The target was a mechanosensitive ion channel from Methanoculleus, possibly a single domain of it.

Target sequence: MVTLPNSKVSSSVIVNYALPDVKLKIKIPISAAYGSDIKRVKEILIEIGCEAAARSKYVLSDPAPSAYFLEFGASSLDFMLIIWARAFNLAWDVQDYVNTRVYERFAEEGIEIPFPQMDVHMRE

Starting minibinder sequence: SNYMTIRVLKRFLKFIAEELRALGGRDKARTAELKRNYAMTKARLRAKKAAEGVPDDGADDYYHQ

Backbone model:
Amino acid sequence: MVTLPNSKVSSSVIVNYALPDVKLKIKIPISAAYGSDIKRVKEILIEIGCEAAARSKYVLSDPAPSAYFLEFGASSLDFMLIIWARAFNLAWDVQDYVNTRVYERFAEEGIEIPFPQMDVHMRE
Amino acid sequence: SNYMTIRVLKRFLKFIAEELRALGGRDKARTAELKRNYAMTKARLRAKKAAEGVPDDGADDYYHQ
Repeated sequence: MVTLPNSKVSSSVIVNYALPDVKLKIKIPISAAYGSDIKRVKEILIEIGCEAAARSKYVLSDPAPSAYFLEFGASSLDFMLIIWARAFNLAWDVQDYVNTRVYERFAEEGIEIPFPQMDVHMRE
Repeated sequence: SNYMTIRVLKRFLKFIAEELRALGGRDKARTAELKRNYAMTKARLRAKKAAEGVPDDGADDYYHQ
């Protein structure tokens, strides 16, 4: 007997996560090399969030995008871009767009993408 | 975060205006949403200029009906 309830439950859960009036926070980690201008990195990240909000009907303009400098990482300055969306199943599409735009904008602004920093001893 | 600076808000207005033009009046619900977002962002820009003592000369109007 094919149980319609099980299929219904799975479909209902997916629909609930995609409901238009649900606001979902998308957290996108971004790193920049040491020496980068922290204020400028935050501005660029927020600009990219604004691009996403203008271009995708699933990304919200309100709440507005926000960017945080989280910590001094081992090999990078670590940031978080926060944007809001109606549809969680699009989070990786939005992250792909953001990462692509970060790559392009960092190159334009001369902000270096971090390289893993290992303590390499070349002497002795 | 306060990094919705005057520069960022101007760029945001431009992004919304570009999308409104590309939409060309298609999708009335999306157009109405973008117009609301434009108005809200313009109000934020005006408030930010006032808080920073920057004159509002009206040069930052990238879209009208």

All structures and binding effects described here were computed, and none was observed in an experiment.

Round 1 made the mutation T5S in the binder's N-terminal loop, and predicted binding was greatly reduced. T5 had only grazed target E43, yet with serine the binder could not be placed reliably. So faint a contact did not explain the loss, and the starting design remained the parent.

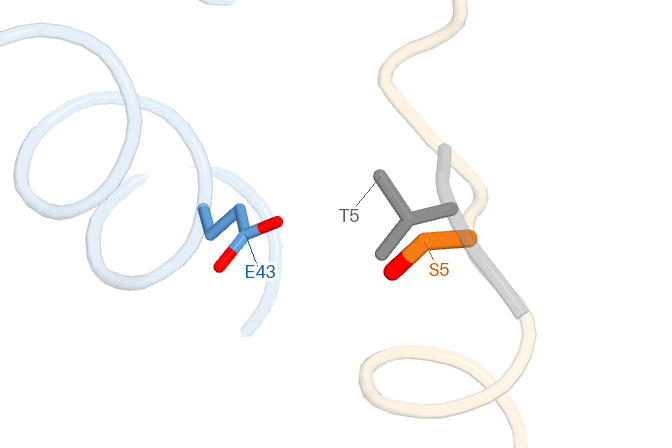
T5S beside target E43, with the old side chain in gray, the new one in orange and target residues in blue. These views use one predicted model apiece and draw its polar contacts as dashes; the text goes by what most predictions agree on, which may be fewer bonds.

Round 2 combined V8F and E19D in the binder's first helix, and the modelled interface deteriorated sharply. V8 had packed against target E43 and E47, and E19 against target A54 and R55. The variant had no dependable pose. A phenyl ring may have crowded the space that valine filled, or the shorter aspartate may have weakened the helix, but the two effects could not be separated.

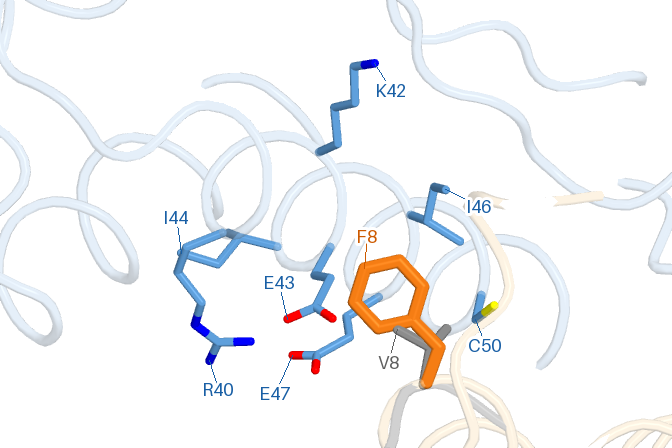
V8F overlaid on the parent's pose, near target E43, I46, E47 and C50.

In round 3, N37G in the binder's second helix was predicted to diminish binding severely. N37 had packed on target S61 and hydrogen-bonded to it. Glycine offered no side chain for either role, and no convincing complex emerged.

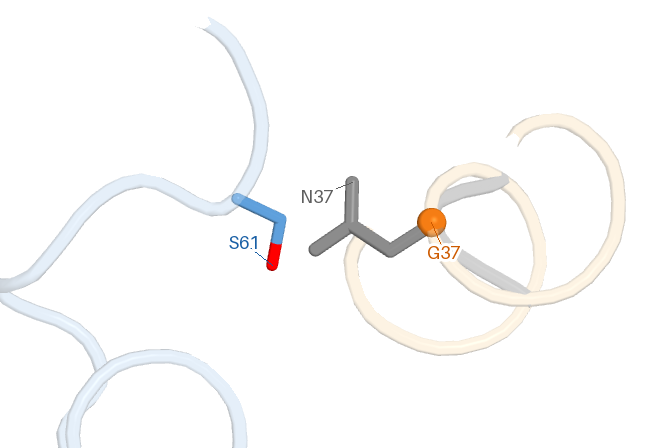
N37G overlaid on the parent's pose, beside target S61.

Round 4 paired R7K with R44S, and predicted binding fell steeply. Binder R7, in the first helix, had sat near the like-charged target R40, while R44, in the second, had formed a salt bridge with target D62. The variant's placement was uncertain. Lysine kept the positive charge and serine did not, making the lost bridge a plausible but untested cause.

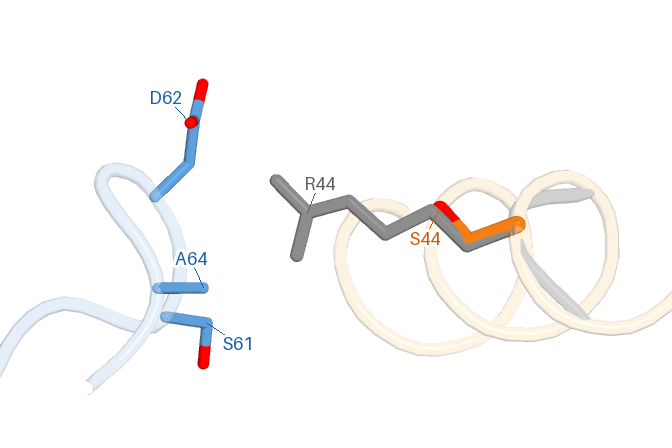
R44S overlaid on the parent's pose, near target S61, D62 and A64.

K28P, in round 5, left predicted binding essentially unchanged. Neither lysine nor proline at this second-helix position touched the target consistently, although binder R11 gained packing on target E47. Proline was probably tolerated because the position lay at the start of the helix, but it was not retained.

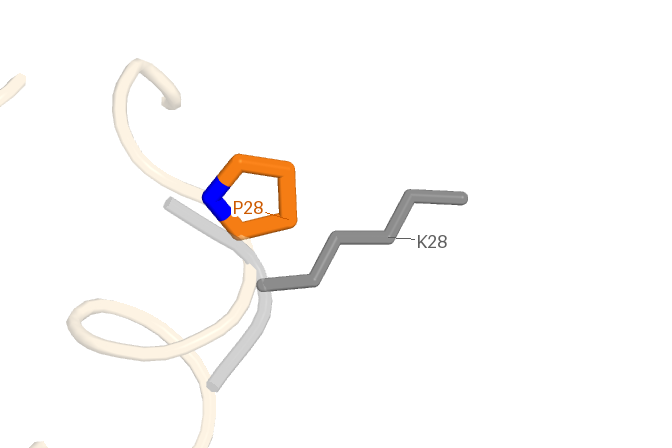
K28P, with no target residue close enough to be drawn.

Round 6 combined E19A with N37G, and the modelled interface improved. Binder A19 still packed on target A54 but no longer on R55, and G37 only brushed target S61 and D62. Binder M4 shifted from target C50 to A64, F12 also reached A64, R11 packed on target E47, and binder E33 lost its salt bridge with target R86. Since N37G alone had fared badly, E19A appeared to make the difference in this background, perhaps because a small, helix-favoring residue let the binder settle differently. The double mutant became the parent.

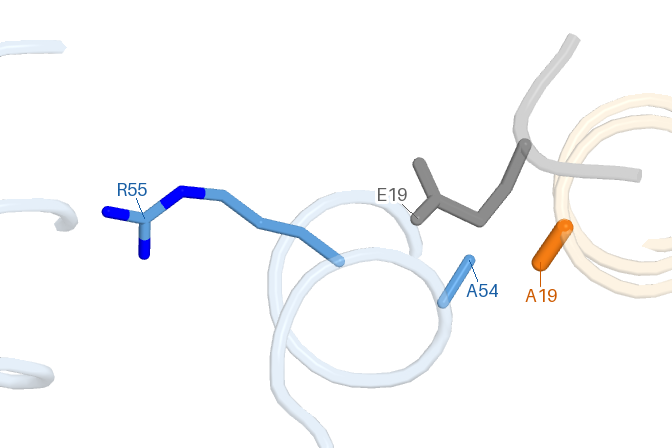
E19A beside target A54 and R55.

Round 7 introduced F12I and F15L in the first helix, and predicted binding was much reduced. Binder F12 had packed on target C50, A53, S61, A64 and P65, and F15 on target C50 and E51. With both rings replaced, no reliable pose was found. The smaller, branched side chains may have covered this largely nonpolar patch poorly, though neither mutation was tested alone.

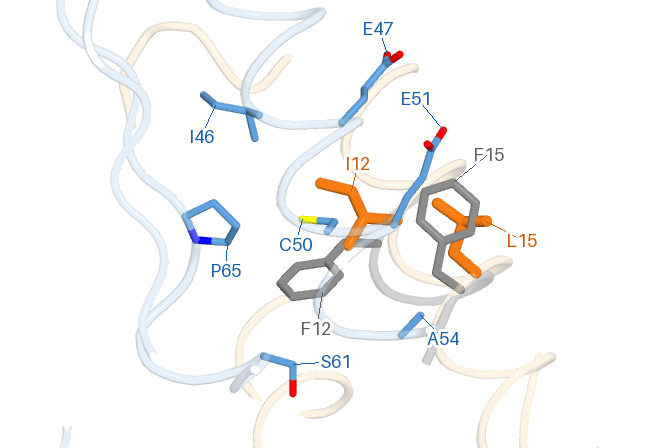
F12I and F15L near target C50, E51, A54, S61 and P65.

In round 8, D27E and R36F together were predicted to diminish binding greatly. D27, in the loop between the binder's helices, had lightly touched target K57, and R36, in the second helix, had lain near target R86. Removing that pairing of like charges might have been expected to help, but the binder lost its defined position. The parent's contacts offered no clear reason.

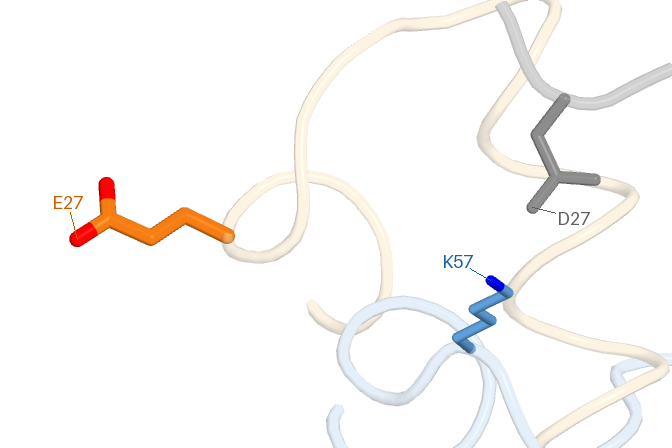
D27E overlaid on the parent's pose, beside target K57.

Round 9 tested N2F in the N-terminal loop, and predicted binding stayed about level. Binder N2 had skimmed target Y68, and phenylalanine made similarly faint contact with target K42, S66, A67 and Y68. The ring apparently found no snug site, and the parent was kept.

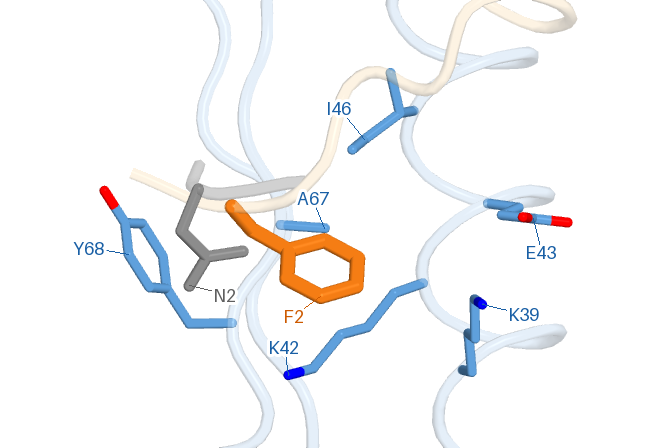
N2F near target K42, I46, A67 and Y68.

With G37T in round 10, the modelled interface deteriorated markedly. Binder G37 had rested lightly against target S61 and D62, whereas threonine gave no trustworthy pose. Asparagine had been accommodated here in the starting design, so threonine's branching close to the backbone, or a tighter fit after round 6, may have been responsible.

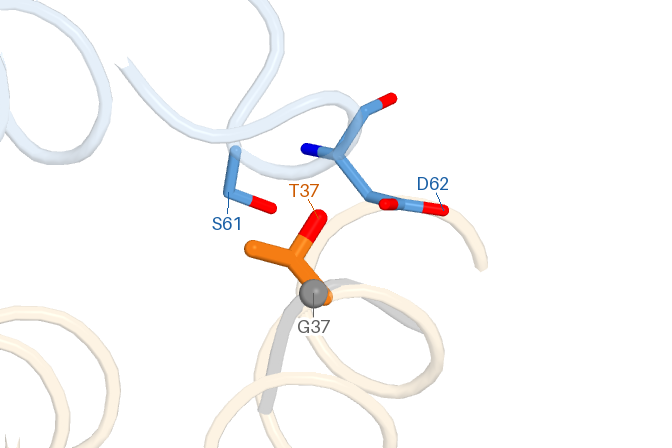
G37T overlaid on the parent's pose, beside target S61 and D62.

Round 11 made L34V in the second helix, and predicted binding dropped sharply. Binder L34 had only marginal contact with target A53 and S61, yet the valine variant could not be positioned with confidence. Valine is shorter and less suited to helices, so the cause may have lain in the binder's own fold.

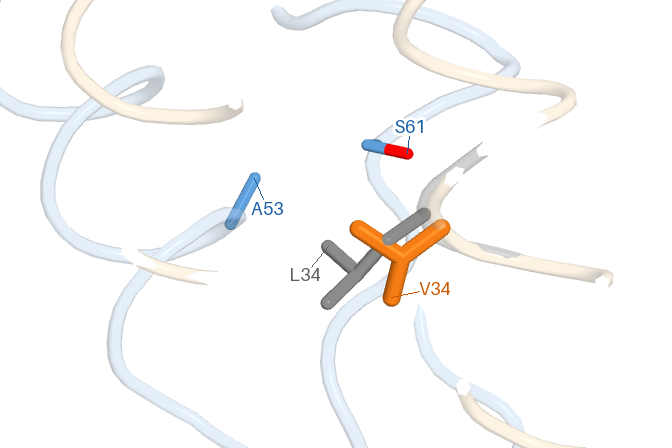
L34V overlaid on the parent's pose, near target A53 and S61.

Round 12 brought R7G and F12Y together, and predicted binding was heavily reduced. In this parent, binder R7 had formed salt bridges with target E43 and E47 despite lying near target R40 and R105, while G7 made no lasting contact. Binder Y12 kept the packing on target C50, A53, S61 and P65 and added a hydrogen bond to the S61 backbone, but lost A64. Binder M4 also moved from A64 back to C50. The missing salt bridges seemed the likelier cause, although a cost from the tyrosine could not be excluded.

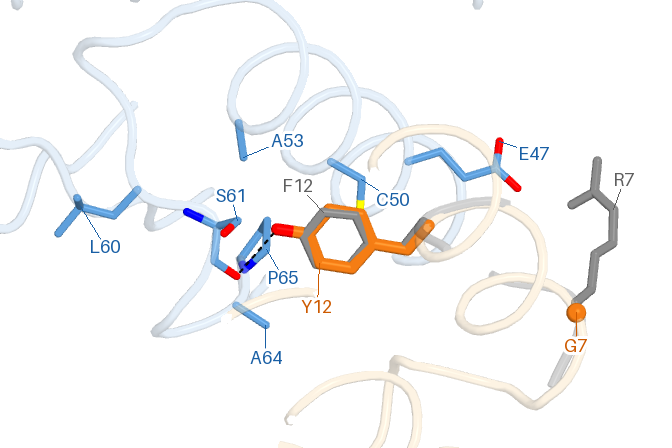
F12Y and R7G near target E47, C50, A53, S61, A64 and P65.

In round 13, T5P was predicted to diminish binding. Binder T5 had by then been packing on target E43, which proline only grazed. Binder M4 lost target A64, and E33 lost its hydrogen bonds to the side chain and backbone of target S61. New salt bridges, from binder R11 to target E51 and from E33 to target R86, evidently did not compensate. The rigid proline may have shifted how the binder sat.

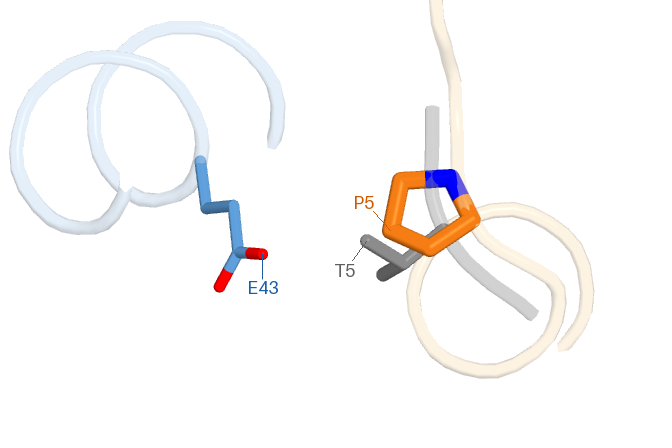
T5P beside target E43.

Round 14 combined R30Q and R44H in the second helix, and the modelled interface deteriorated badly. Binder R30 had hydrogen-bonded to the backbone of target A53, A54, S56 and V59 and packed on K57, while R44 had only brushed target D62 and A64. No stable placement was predicted for the variant. Arginine suits the exposed carbonyls at the end of a helix, and the shorter, neutral glutamine probably could not replace it, though R44H may also have contributed.

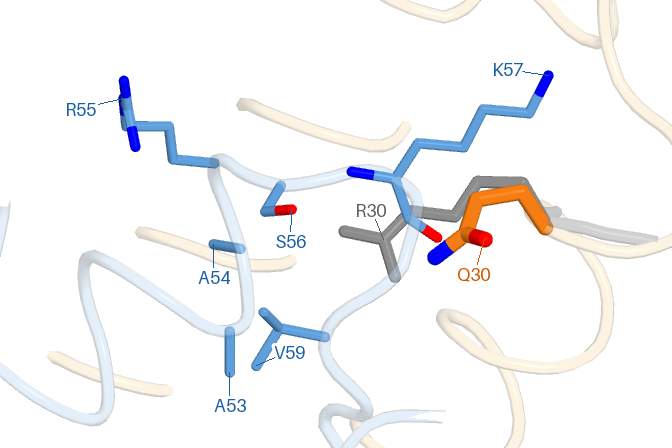
R30Q overlaid on the parent's pose, near target A53, A54, S56, K57 and V59.

F15M, in round 15, was predicted to boost binding. Binder M15 packed on target C50 and E51, as phenylalanine had. Elsewhere, packing was lost between binder R11 and target E47, F12 and target A64, and A19 and target A54. The contacts therefore did not explain the gain, although flexible methionine may have fitted the target helix more comfortably. This variant became the parent.

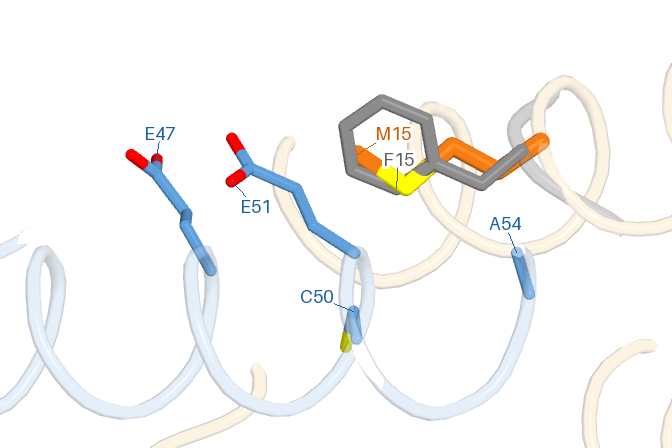
F15M near target E47, C50, E51 and A54.

Round 16 paired Y3E with T5S in the N-terminal loop, and predicted binding was improved. Binder Y3 had packed on target K42, whereas E3 had no regular partner, and S5 grazed target E43 as threonine had. Binder N2 gained a hydrogen bond to the backbone of target A67, M4 packed on target P65, and I16 on target S61. The loop may have been freed to settle more closely. T5S had fared poorly in the starting design, so its effect appeared to depend on context, and neither mutation could be credited alone. Both were retained.

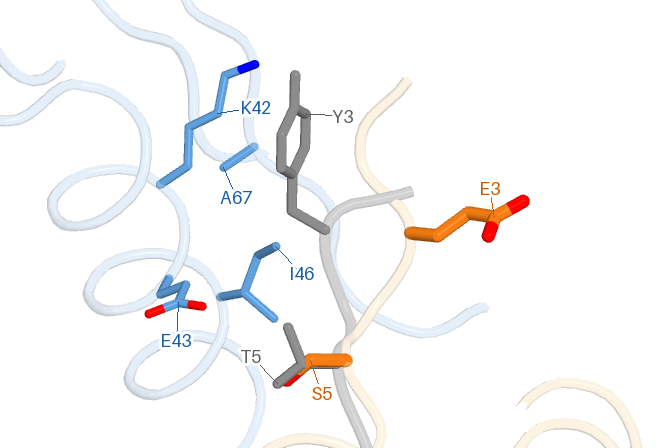
Y3E and T5S near target K42, E43, I46 and A67.

The round 16 design was the best overall. It carried Y3E, T5S, F15M, E19A and N37G, had a confidently modelled interface, and was predicted to bind far better than the starting design.

Final sequence: SNEMSIRVLKRFLKMIAEALRALGGRDKARTAELKRGYAMTKARLRAKKAAEGVPDDGADDYYHQ

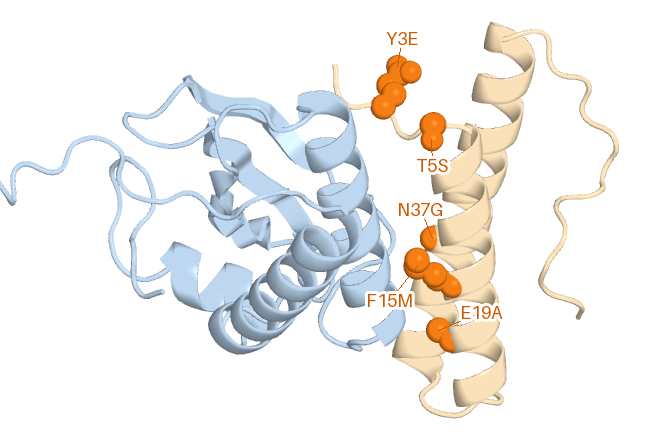
The final complex, with the target in pale blue, the binder in pale orange and side chains that differ from the start as orange spheres.

The predictions favored nonpolar packing along the target helix from I46 to A54 and the loop from S61 to P65. Binder M4, V8, F12, M15 and I16 supplied it, with phenylalanine at position 12 and methionine preferred over phenylalanine at 15. Around this patch, the models favored binder R7 and R11 facing target E43 and E47, R30 reaching the target backbone at A53, A54, S56 and V59, and R36 and R44 pairing with target D62. Binder E33 hydrogen-bonded to target S61, and N2 to target K42 and A67. Small residues at binder positions 19 and 37 were favored as a pair.

The predictions disfavored proline at binder position 5, valine at 34, threonine at 37, and glycine at 37 without A19. Variants that replaced R7, F12, R30, R36 or R44, or enlarged V8, also fared poorly, though always alongside a second mutation. Additional contacts did not by themselves improve predicted binding, and residues that hardly touched the target were not necessarily safe to change.